The target is an Ig-like domain-containing protein from Acinetobacter.

Target sequence, possibly one domain of the protein: MLNEDGSQITGTGEPGSTIEVKDQDGNVIGTAEVGEDGNYVVELSPAQNSGEDLTVNATDKAGNVSPDVSVSTPDTTAPDAPTAVLNEDGSQITGTGEPGSSIEVKDQDGNVIGTAEVGEDGNYVVELSPAQNSGEDLTVNATDKAGNVSPDVIISTPDTTAPDAPTAVLNEDGSQITVHR

Starting minibinder: SMREVERRLREAGEKILREPGKNFDENLDEFERLLEEEARYPGANRFFYRLPEFLLEKANEEMKKAKGERAARALRRALGAMLQRIQATIRANR

Structure prediction before any mutation:
């Protein structure tokens, strides 16, 4: 079983057997011996977090080699989703993300309506042209320098192309509505 | 009152950003409860469109103090969690 950050494989096997883990290229990236309790821990160097499969086999004391077992690695190379804040008039998104990554903002039709690069301080600003005030949702993601794309962030836009909805307040008896604009 | 809940939301957000690893789940639950309380007021979405800017400003203040990328990432993740809750609340109130 591969751990969360891809640095260890743990499991069980025949005590005294040797465990060998290989990467996709066939390089041995970790070995261990199965303990007397039947448990083993393989430290992987480097950690395996690219989403590629690893192969694991065991060799017993007599030299018999087990069939390979495929182990999937987590893909933790993608950046975290950026944070994104739309300003009041819908002309600008500001936020934070992984320094050096590229931000892309799309409208609901999938059109790219703004881009930016996250600064070394972790901040970015995207100018939106046209301003986004139609009540439609926007999608924001980040692409790191290696080309990995973050999960999307969905931003709801206010609808200021129509009059603000009237506020309604019930009177004390609940029989009348006062409208303010 | 609506203004009292808004004040408590700002304070809850600031608390999370000052120490994003301390009692995070409990503090985020309280933040979400306050969002639900504010959402009962007519016109709450106007505040929910402004609260993100406030939180980003406070996150940036804390980020200037952050020692290294691990601390900065923790701040970004905490901000992101709160912004996600606010967006979900806006959509529920549409």
């Amino acid at each position: 079983m591969l751990n969360e950050d891809g640095s260890q494989i743990t499991g069980t096997g025949e005590p005294g057997s040797t465990i060998e883990v290989k990467d996709q290229d066939g390089n041995v990236i970790g070995t261990a011996e199965v303990g007397e309790d039947g448990n083993y821990v393989v430290e992987l160097s480097p950690a395996q977090n690219s989403g590629e499969d690893l192969t694991v086999n065991a060799t017993d004391k007599a030299g018999n080699v087990s069939p390979d077992v495929s182990v999937s690695t987590p893909d933790t190379t993608a950046p975290d989703a950026p944070t994104a804040v739309l300003n009041e008039d819908g002309s600008q998104i500001t936020g934070t993300g992984e320094p050096g990554s590229s931000i892309e903002v799309k409208d609901q039709d999938g059109n790219v309506i703004g881009t930016a690069e996250v600064g070394e301080d972790g901040n970015y600003v995207v100018e939106l042209s046209p301003a986004q005030n139609s009540g439609e949702d926007l999608t924001v993601n980040a692409t790191d320098k290696a080309g990995n794309v973050s999960p999307d962030v969905i931003i709801s836009t206010p609808d200021t192309t129509a009059p603000d909805a009237p506020t309604a307040v019930l009177n004390e008896d609940g029989s009348q509505i006062t409208v303010h604009r | 009152s609506m203004r009292e809940v808004e004040r408590r939301l700002r304070e809850a957000g600031e608390k999370i950003l000052r120490e994003p690893g301390k009692n995070f789940d409990e503090n985020l639950d309280e933040f979400e409860r306050l969002l639900e309380e504010e959402a009962r007021y007519p016109g709450a979405n106007r505040f929910f469109y402004r609260l993100p800017e406030f939180l980003l400003e406070k996150a940036n203040e804390e980020m200037k103090k952050a020692k290294g990328e691990r601390a900065a990432r923790a701040l970004r993740r905490a901000l992101g969690a709160m912004l996600q809750r606010i967006q979900a609340t806006i959509r529920a109130n549409r």

Nothing here is measured in a lab: the structures are computed, and each effect is called from a prediction model's score for the interface.

What happens when the binder takes R76→A in helix 4 and R94→D at its C-terminus? Predicted affinity falls sharply, and the variant cannot be placed confidently on the target. R76 lay against target T96 and G97, a reach alanine lacks. R94 made a salt bridge with target D137 and a hydrogen bond to S156, so aspartate would put like charges together. Either edit could be responsible, and the starting design remains the running best.

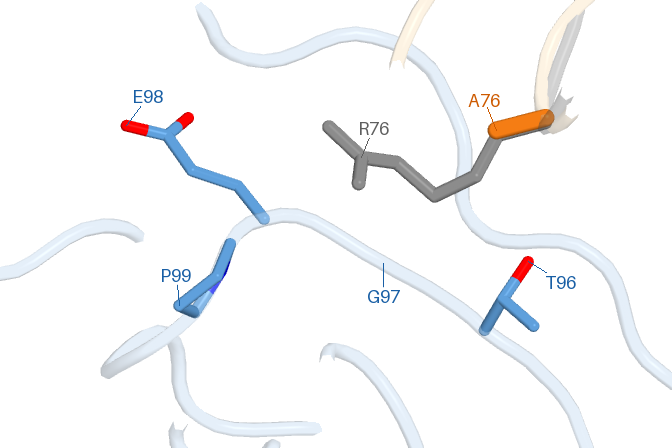
R76→A, overlaid on the earlier pose near target T96, G97, E98 and P99, with the old side chain gray, the new one orange and target residues blue. Each close-up shows one of several predicted models, with close polar atoms joined by dashes; only those that persist from model to model count as bonds in the text.

What about R77→S alone, in helix 4? The variant is inferior by the score and has no reliable pose. R77 formed a salt bridge with target D80. Serine is short and uncharged, so losing that pairing is the likely cost.

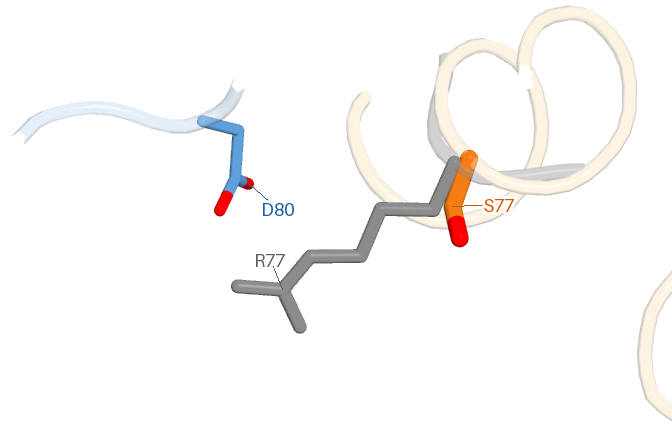
R77→S beside target D80.

How does Q87→R in helix 4 fare together with R94→E? The pair comes out far behind in the prediction, with its placement uncertain. Q87 rested on target I155 and hydrogen-bonded to the backbone of S156, an arrangement a longer arginine may not reproduce. Glutamate at 94 again offers an acid to target D137, though the two effects cannot be separated.

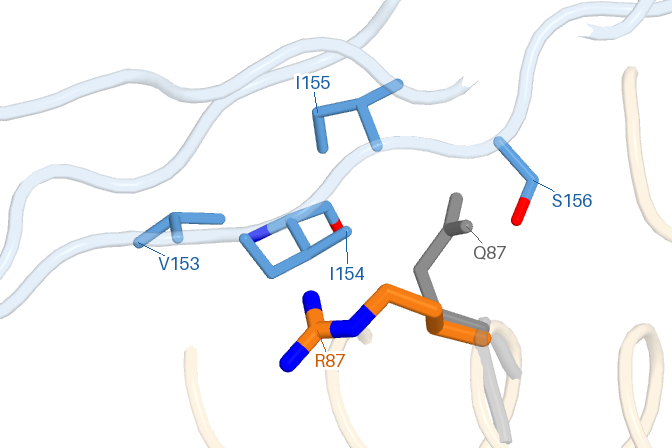
Q87→R, overlaid on the earlier pose near target V153, I154, I155 and S156.

Suppose methionine and leucine trade places, with M63→L in helix 3 and L83→M in helix 4? Predicted affinity is much lower, and no dependable pose emerges. M63 only grazed target T96, while L83 packed against V85. Both edits conserve hydrophobic character, which suggests that shape matters at one or both positions.

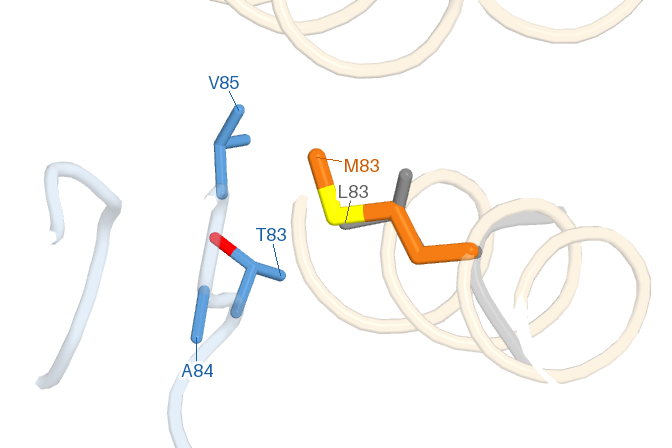
L83→M near target T83, A84 and V85.

What does an aromatic ring do at 63, with M63→F? The variant comes out behind in the prediction. Phenylalanine sits more fully against target T96 than methionine did, but binder N60 loses its hydrogen bond to target N123. The ring may gain its contact at the expense of its neighbor's.

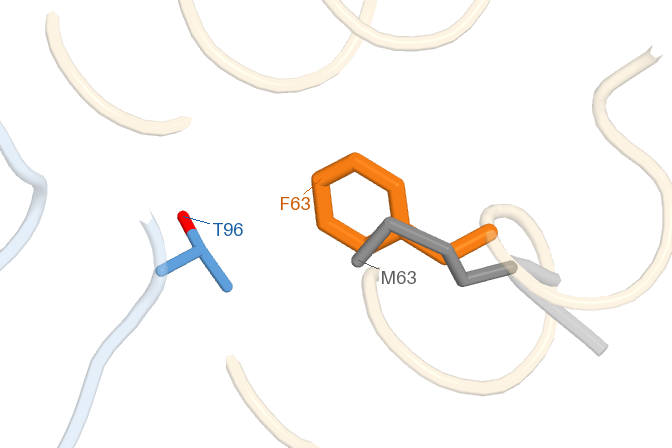
M63→F beside target T96.

And a ring near the end of helix 4, with R91→Y? This is far inferior by the score, and the model finds no convincing pose. R91 merely brushed target I154 and S156, so its contacts do not explain the size of the drop. Its positive charge may suit this acidic target, or tyrosine may fit poorly.

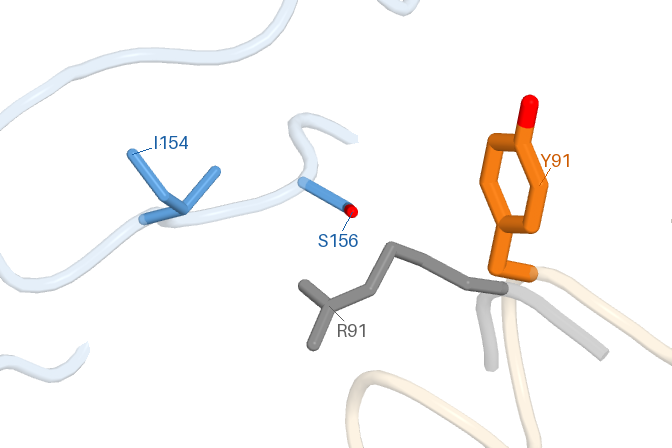
R91→Y near target I154 and S156.

What follows from P52→G in helix 3? Predicted affinity rises, and this variant becomes the running best. Proline packed against target V85, which glycine hardly reaches. Meanwhile binder Y49 trades its packing on target T157 for a hydrogen bond to the backbone of S156. Removing the rigid proline ring plausibly lets this part of the helix settle differently against the target.

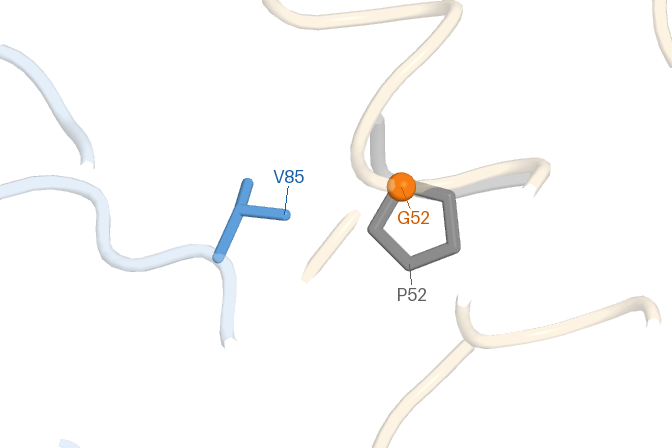
P52→G beside target V85.

With G52 in place, how does R94→K compare? Predicted affinity is about the same, and the running best keeps arginine. R94 here bonds to the backbone of target G135 and pairs with D137, whereas lysine holds no lasting contact. Those bonds therefore look dispensable, at least while the charge stays positive. The earlier variants with an acid at 94 may have suffered from repulsion or from their other edits.

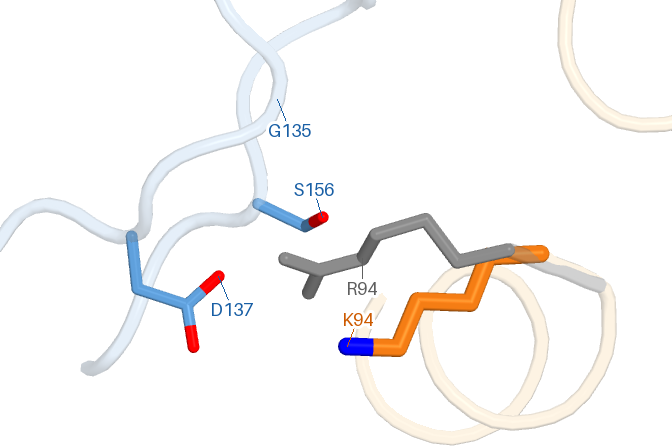
R94→K near target G135, D137 and S156.

What do E32→S and E38→R, both in helix 2, bring? The variant comes out roughly level in the prediction and is not kept. Neither position has a persistent target contact before or after, which probably explains why so much charge can change with so little effect.

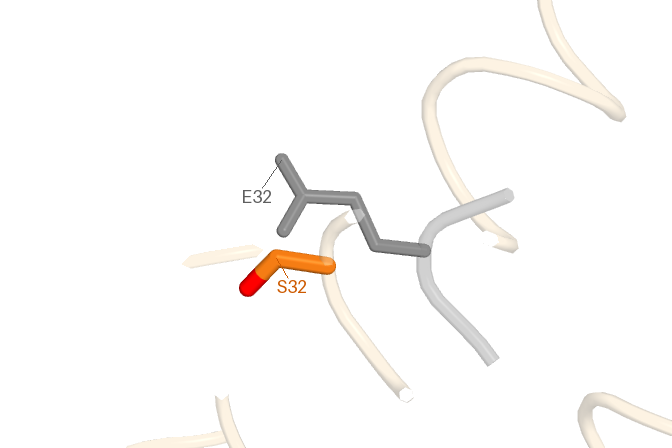
E32→S, with no target residue close enough to be drawn.

How does L79→M in helix 4 turn out? Predicted affinity falls steeply. Methionine packs against target T83 just as leucine did, so the contacts offer no explanation. Leucine's compact, branched shape may seat this helix better than a longer, more flexible chain.

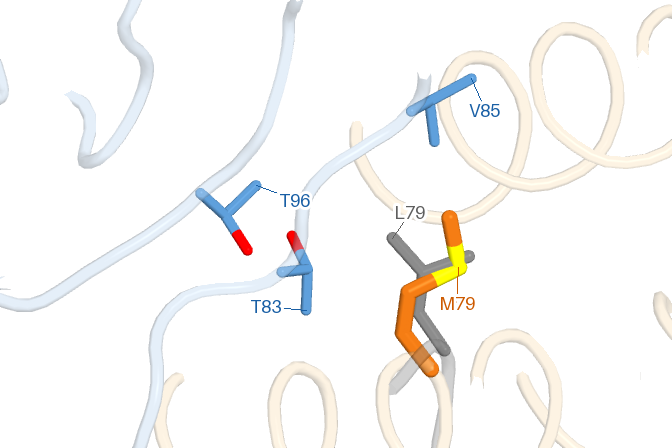
L79→M near target T83, V85 and T96.

What about Y49→R in helix 3, paired with A71→E in helix 4? The variant is superior by the score, and both edits pass into the running best. Arginine does what tyrosine was doing, hydrogen-bonding to the backbone of target S156 and T157 and lying against P158. Position 71 has no regular target contact as either residue. The contacts thus leave the gain unexplained, and neither edit can claim it alone.

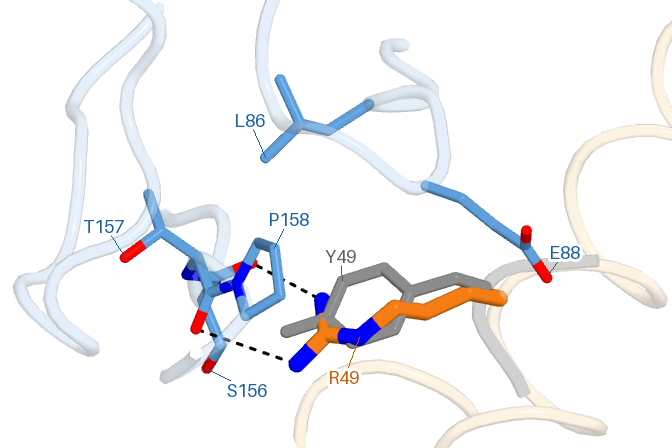
Y49→R near target L86, E88, S156, T157 and P158.

Next, what happens with R49→M in helix 3 and L83→F in helix 4? Predicted affinity is lower. Methionine still covers target P158, but its side chain cannot donate hydrogen bonds, and those to S156 and T157 disappear. Phenylalanine adds target A84 to the T83 and V85 that leucine now touches. The lost bonds are a plausible cause, though the larger ring could also contribute.

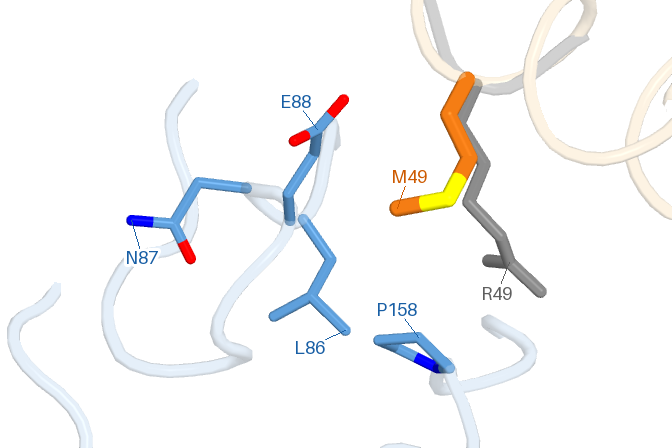
R49→M near target L86, N87, E88 and P158, with the old binder overlaid on the new pose.

What if tyrosine returns, with R49→Y alongside E32→S in helix 2? Predicted affinity is essentially unchanged, so the running best stands. Tyrosine keeps both backbone hydrogen bonds and the contact with target P158, while position 32 stays out of the interface. Binder E53 picks up a contact with target N87, and binder R94 a hydrogen bond to target S156, to no clear benefit.

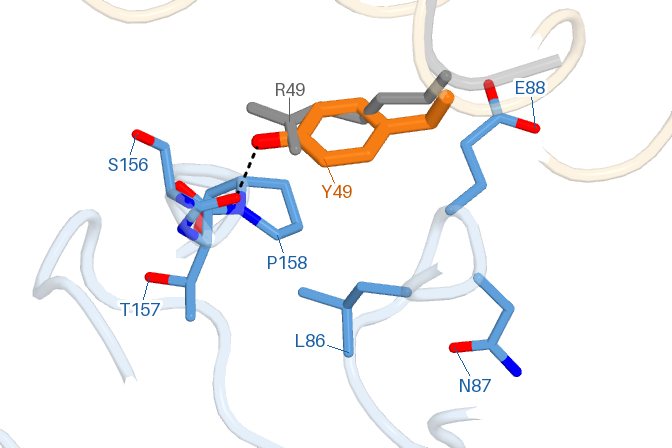
R49→Y, from the variant with E32→S, near target L86, N87, E88, S156, T157 and P158.

And R49→Y with a different helix 2 edit, E36→R? This too is about even by the score and is not kept. Tyrosine retains the hydrogen bonds and lies against target L86 and E88 as well as P158. Position 36 makes no stable contact, binder E53 gains target N87, and binder L83 lets go of target T83. Tyrosine and arginine appear interchangeable at 49, hinting that E71 had a part in the earlier gain, although it is never tested alone.

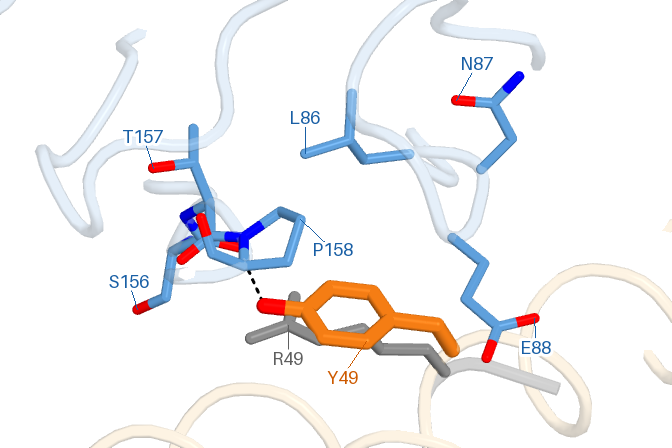
R49→Y, from the variant with E36→R, near target L86, N87, E88, S156, T157 and P158.

How do L79→E and I90→W fare together in helix 4? They come out far behind in the prediction, without a trustworthy pose. Glutamate puts a charge where leucine packed against target T83. I90 only skimmed target S156, and tryptophan may be too bulky there. Either change could disturb the interface.

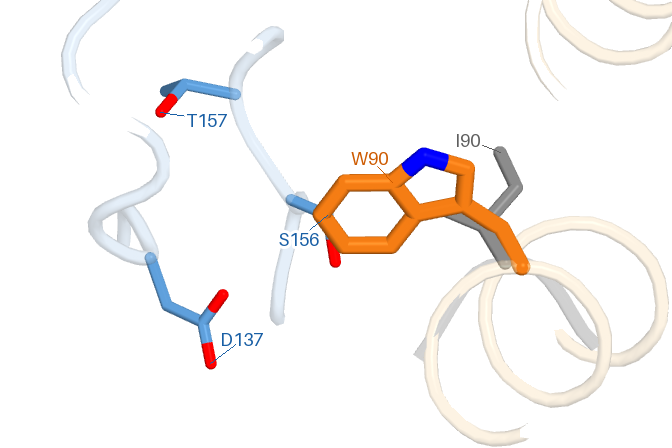
I90→W, overlaid on the earlier pose near target D137, S156 and T157.

What does Q87→L do on its own in helix 4? Predicted affinity falls a long way, and the pose becomes uncertain. Leucine might seem a natural partner for target I155, but it cannot replace glutamine's hydrogen bond to the S156 backbone. Since the variant with arginine here also lost ground, the position probably needs a polar group at the right distance.

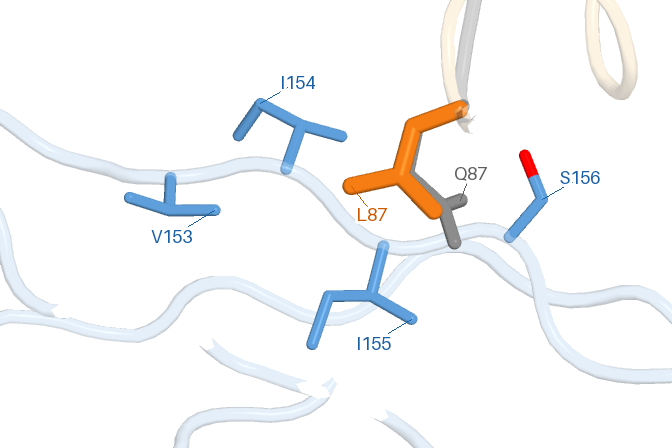
Q87→L near target V153, I154, I155 and S156.

What comes of E53→L in helix 3 with L79→Q in helix 4? The variant is greatly inferior by the score and has no settled position on the target. E53 packed against target V85, presumably through the carbon stretch of its side chain, and leucine changes both its shape and charge. Glutamine brings a polar tip to the contact with target T83. Position 79 is already known to be sensitive, but the blame cannot be divided.

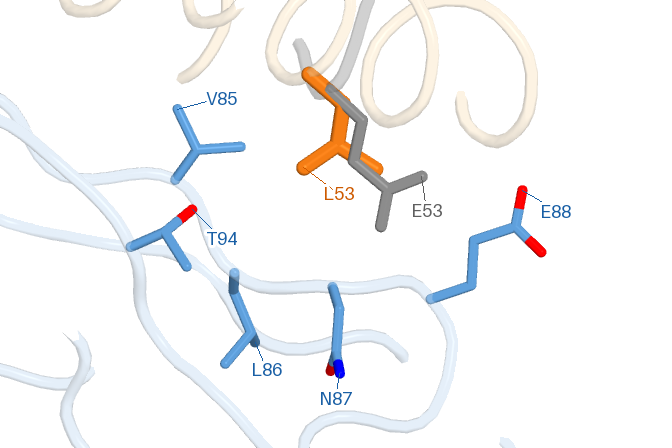
E53→L near target V85, L86, N87, E88 and T94.

What about E53→K and L79→A at those same positions? Predicted affinity is lower, and the running best stays. Lysine makes only glancing contact with target V85, and alanine scarcely reaches target T83. Thinner packing at either or both sites is a reasonable explanation.

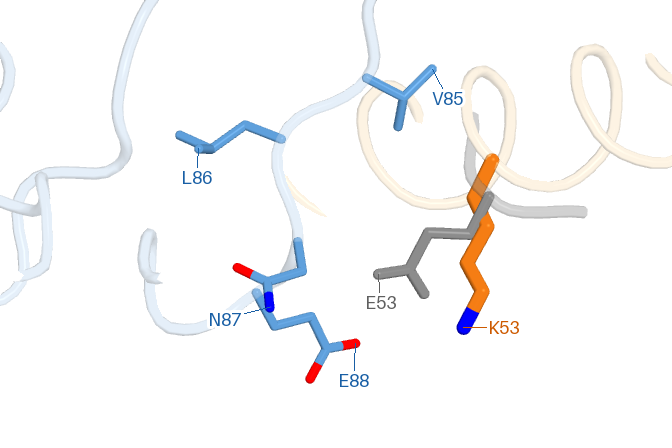
E53→K near target V85, L86, N87 and E88.

The best design overall carries Y49→R, P52→G and A71→E. It is far superior to the start by the score, and its interface is predicted with confidence.

Final sequence: SMREVERRLREAGEKILREPGKNFDENLDEFERLLEEEARYPGANRFFRRLGEFLLEKANEEMKKAKGEREARALRRALGAMLQRIQATIRANR

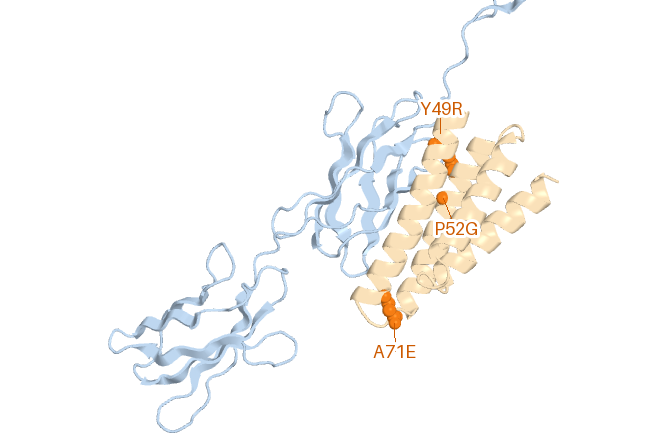
The whole final complex, with the target pale blue, the binder pale orange and side chains that differ from the start shown as orange spheres.

The predictions favor a binder that lays helices 3 and 4 across the target's strands with closely fitted side chains. Binder L56, L79 and L83, joined by E53, cover the patch formed by target T83, V85, T94 and G95. Leucine is preferred at 79, where even methionine is costly, and no variant replacing L83 keeps pace. Binder M63 and R76 lie against target T96 and N60 bonds to target N123, though N60, like L56, is never edited.

The predictions also favor hydrogen bonds to the target backbone at S156 and T157, supplied by glutamine at binder position 87 and by arginine or tyrosine at 49. Nearby, glycine is preferred to proline at 52. Arginine belongs at binder 77, opposite target D80, and is worth keeping at 91, while either arginine or lysine serves at 94. E71 comes with a predicted gain whose cause remains unclear, and the tested helix 2 positions tolerate changes of charge.

The changes to avoid are aromatic rings at 63 and 91 and leucine at 87. On the weaker evidence of paired edits, the predictions also discourage acids at 94, polar residues at 79, methionine at 49 and extra bulk at 83 or 90.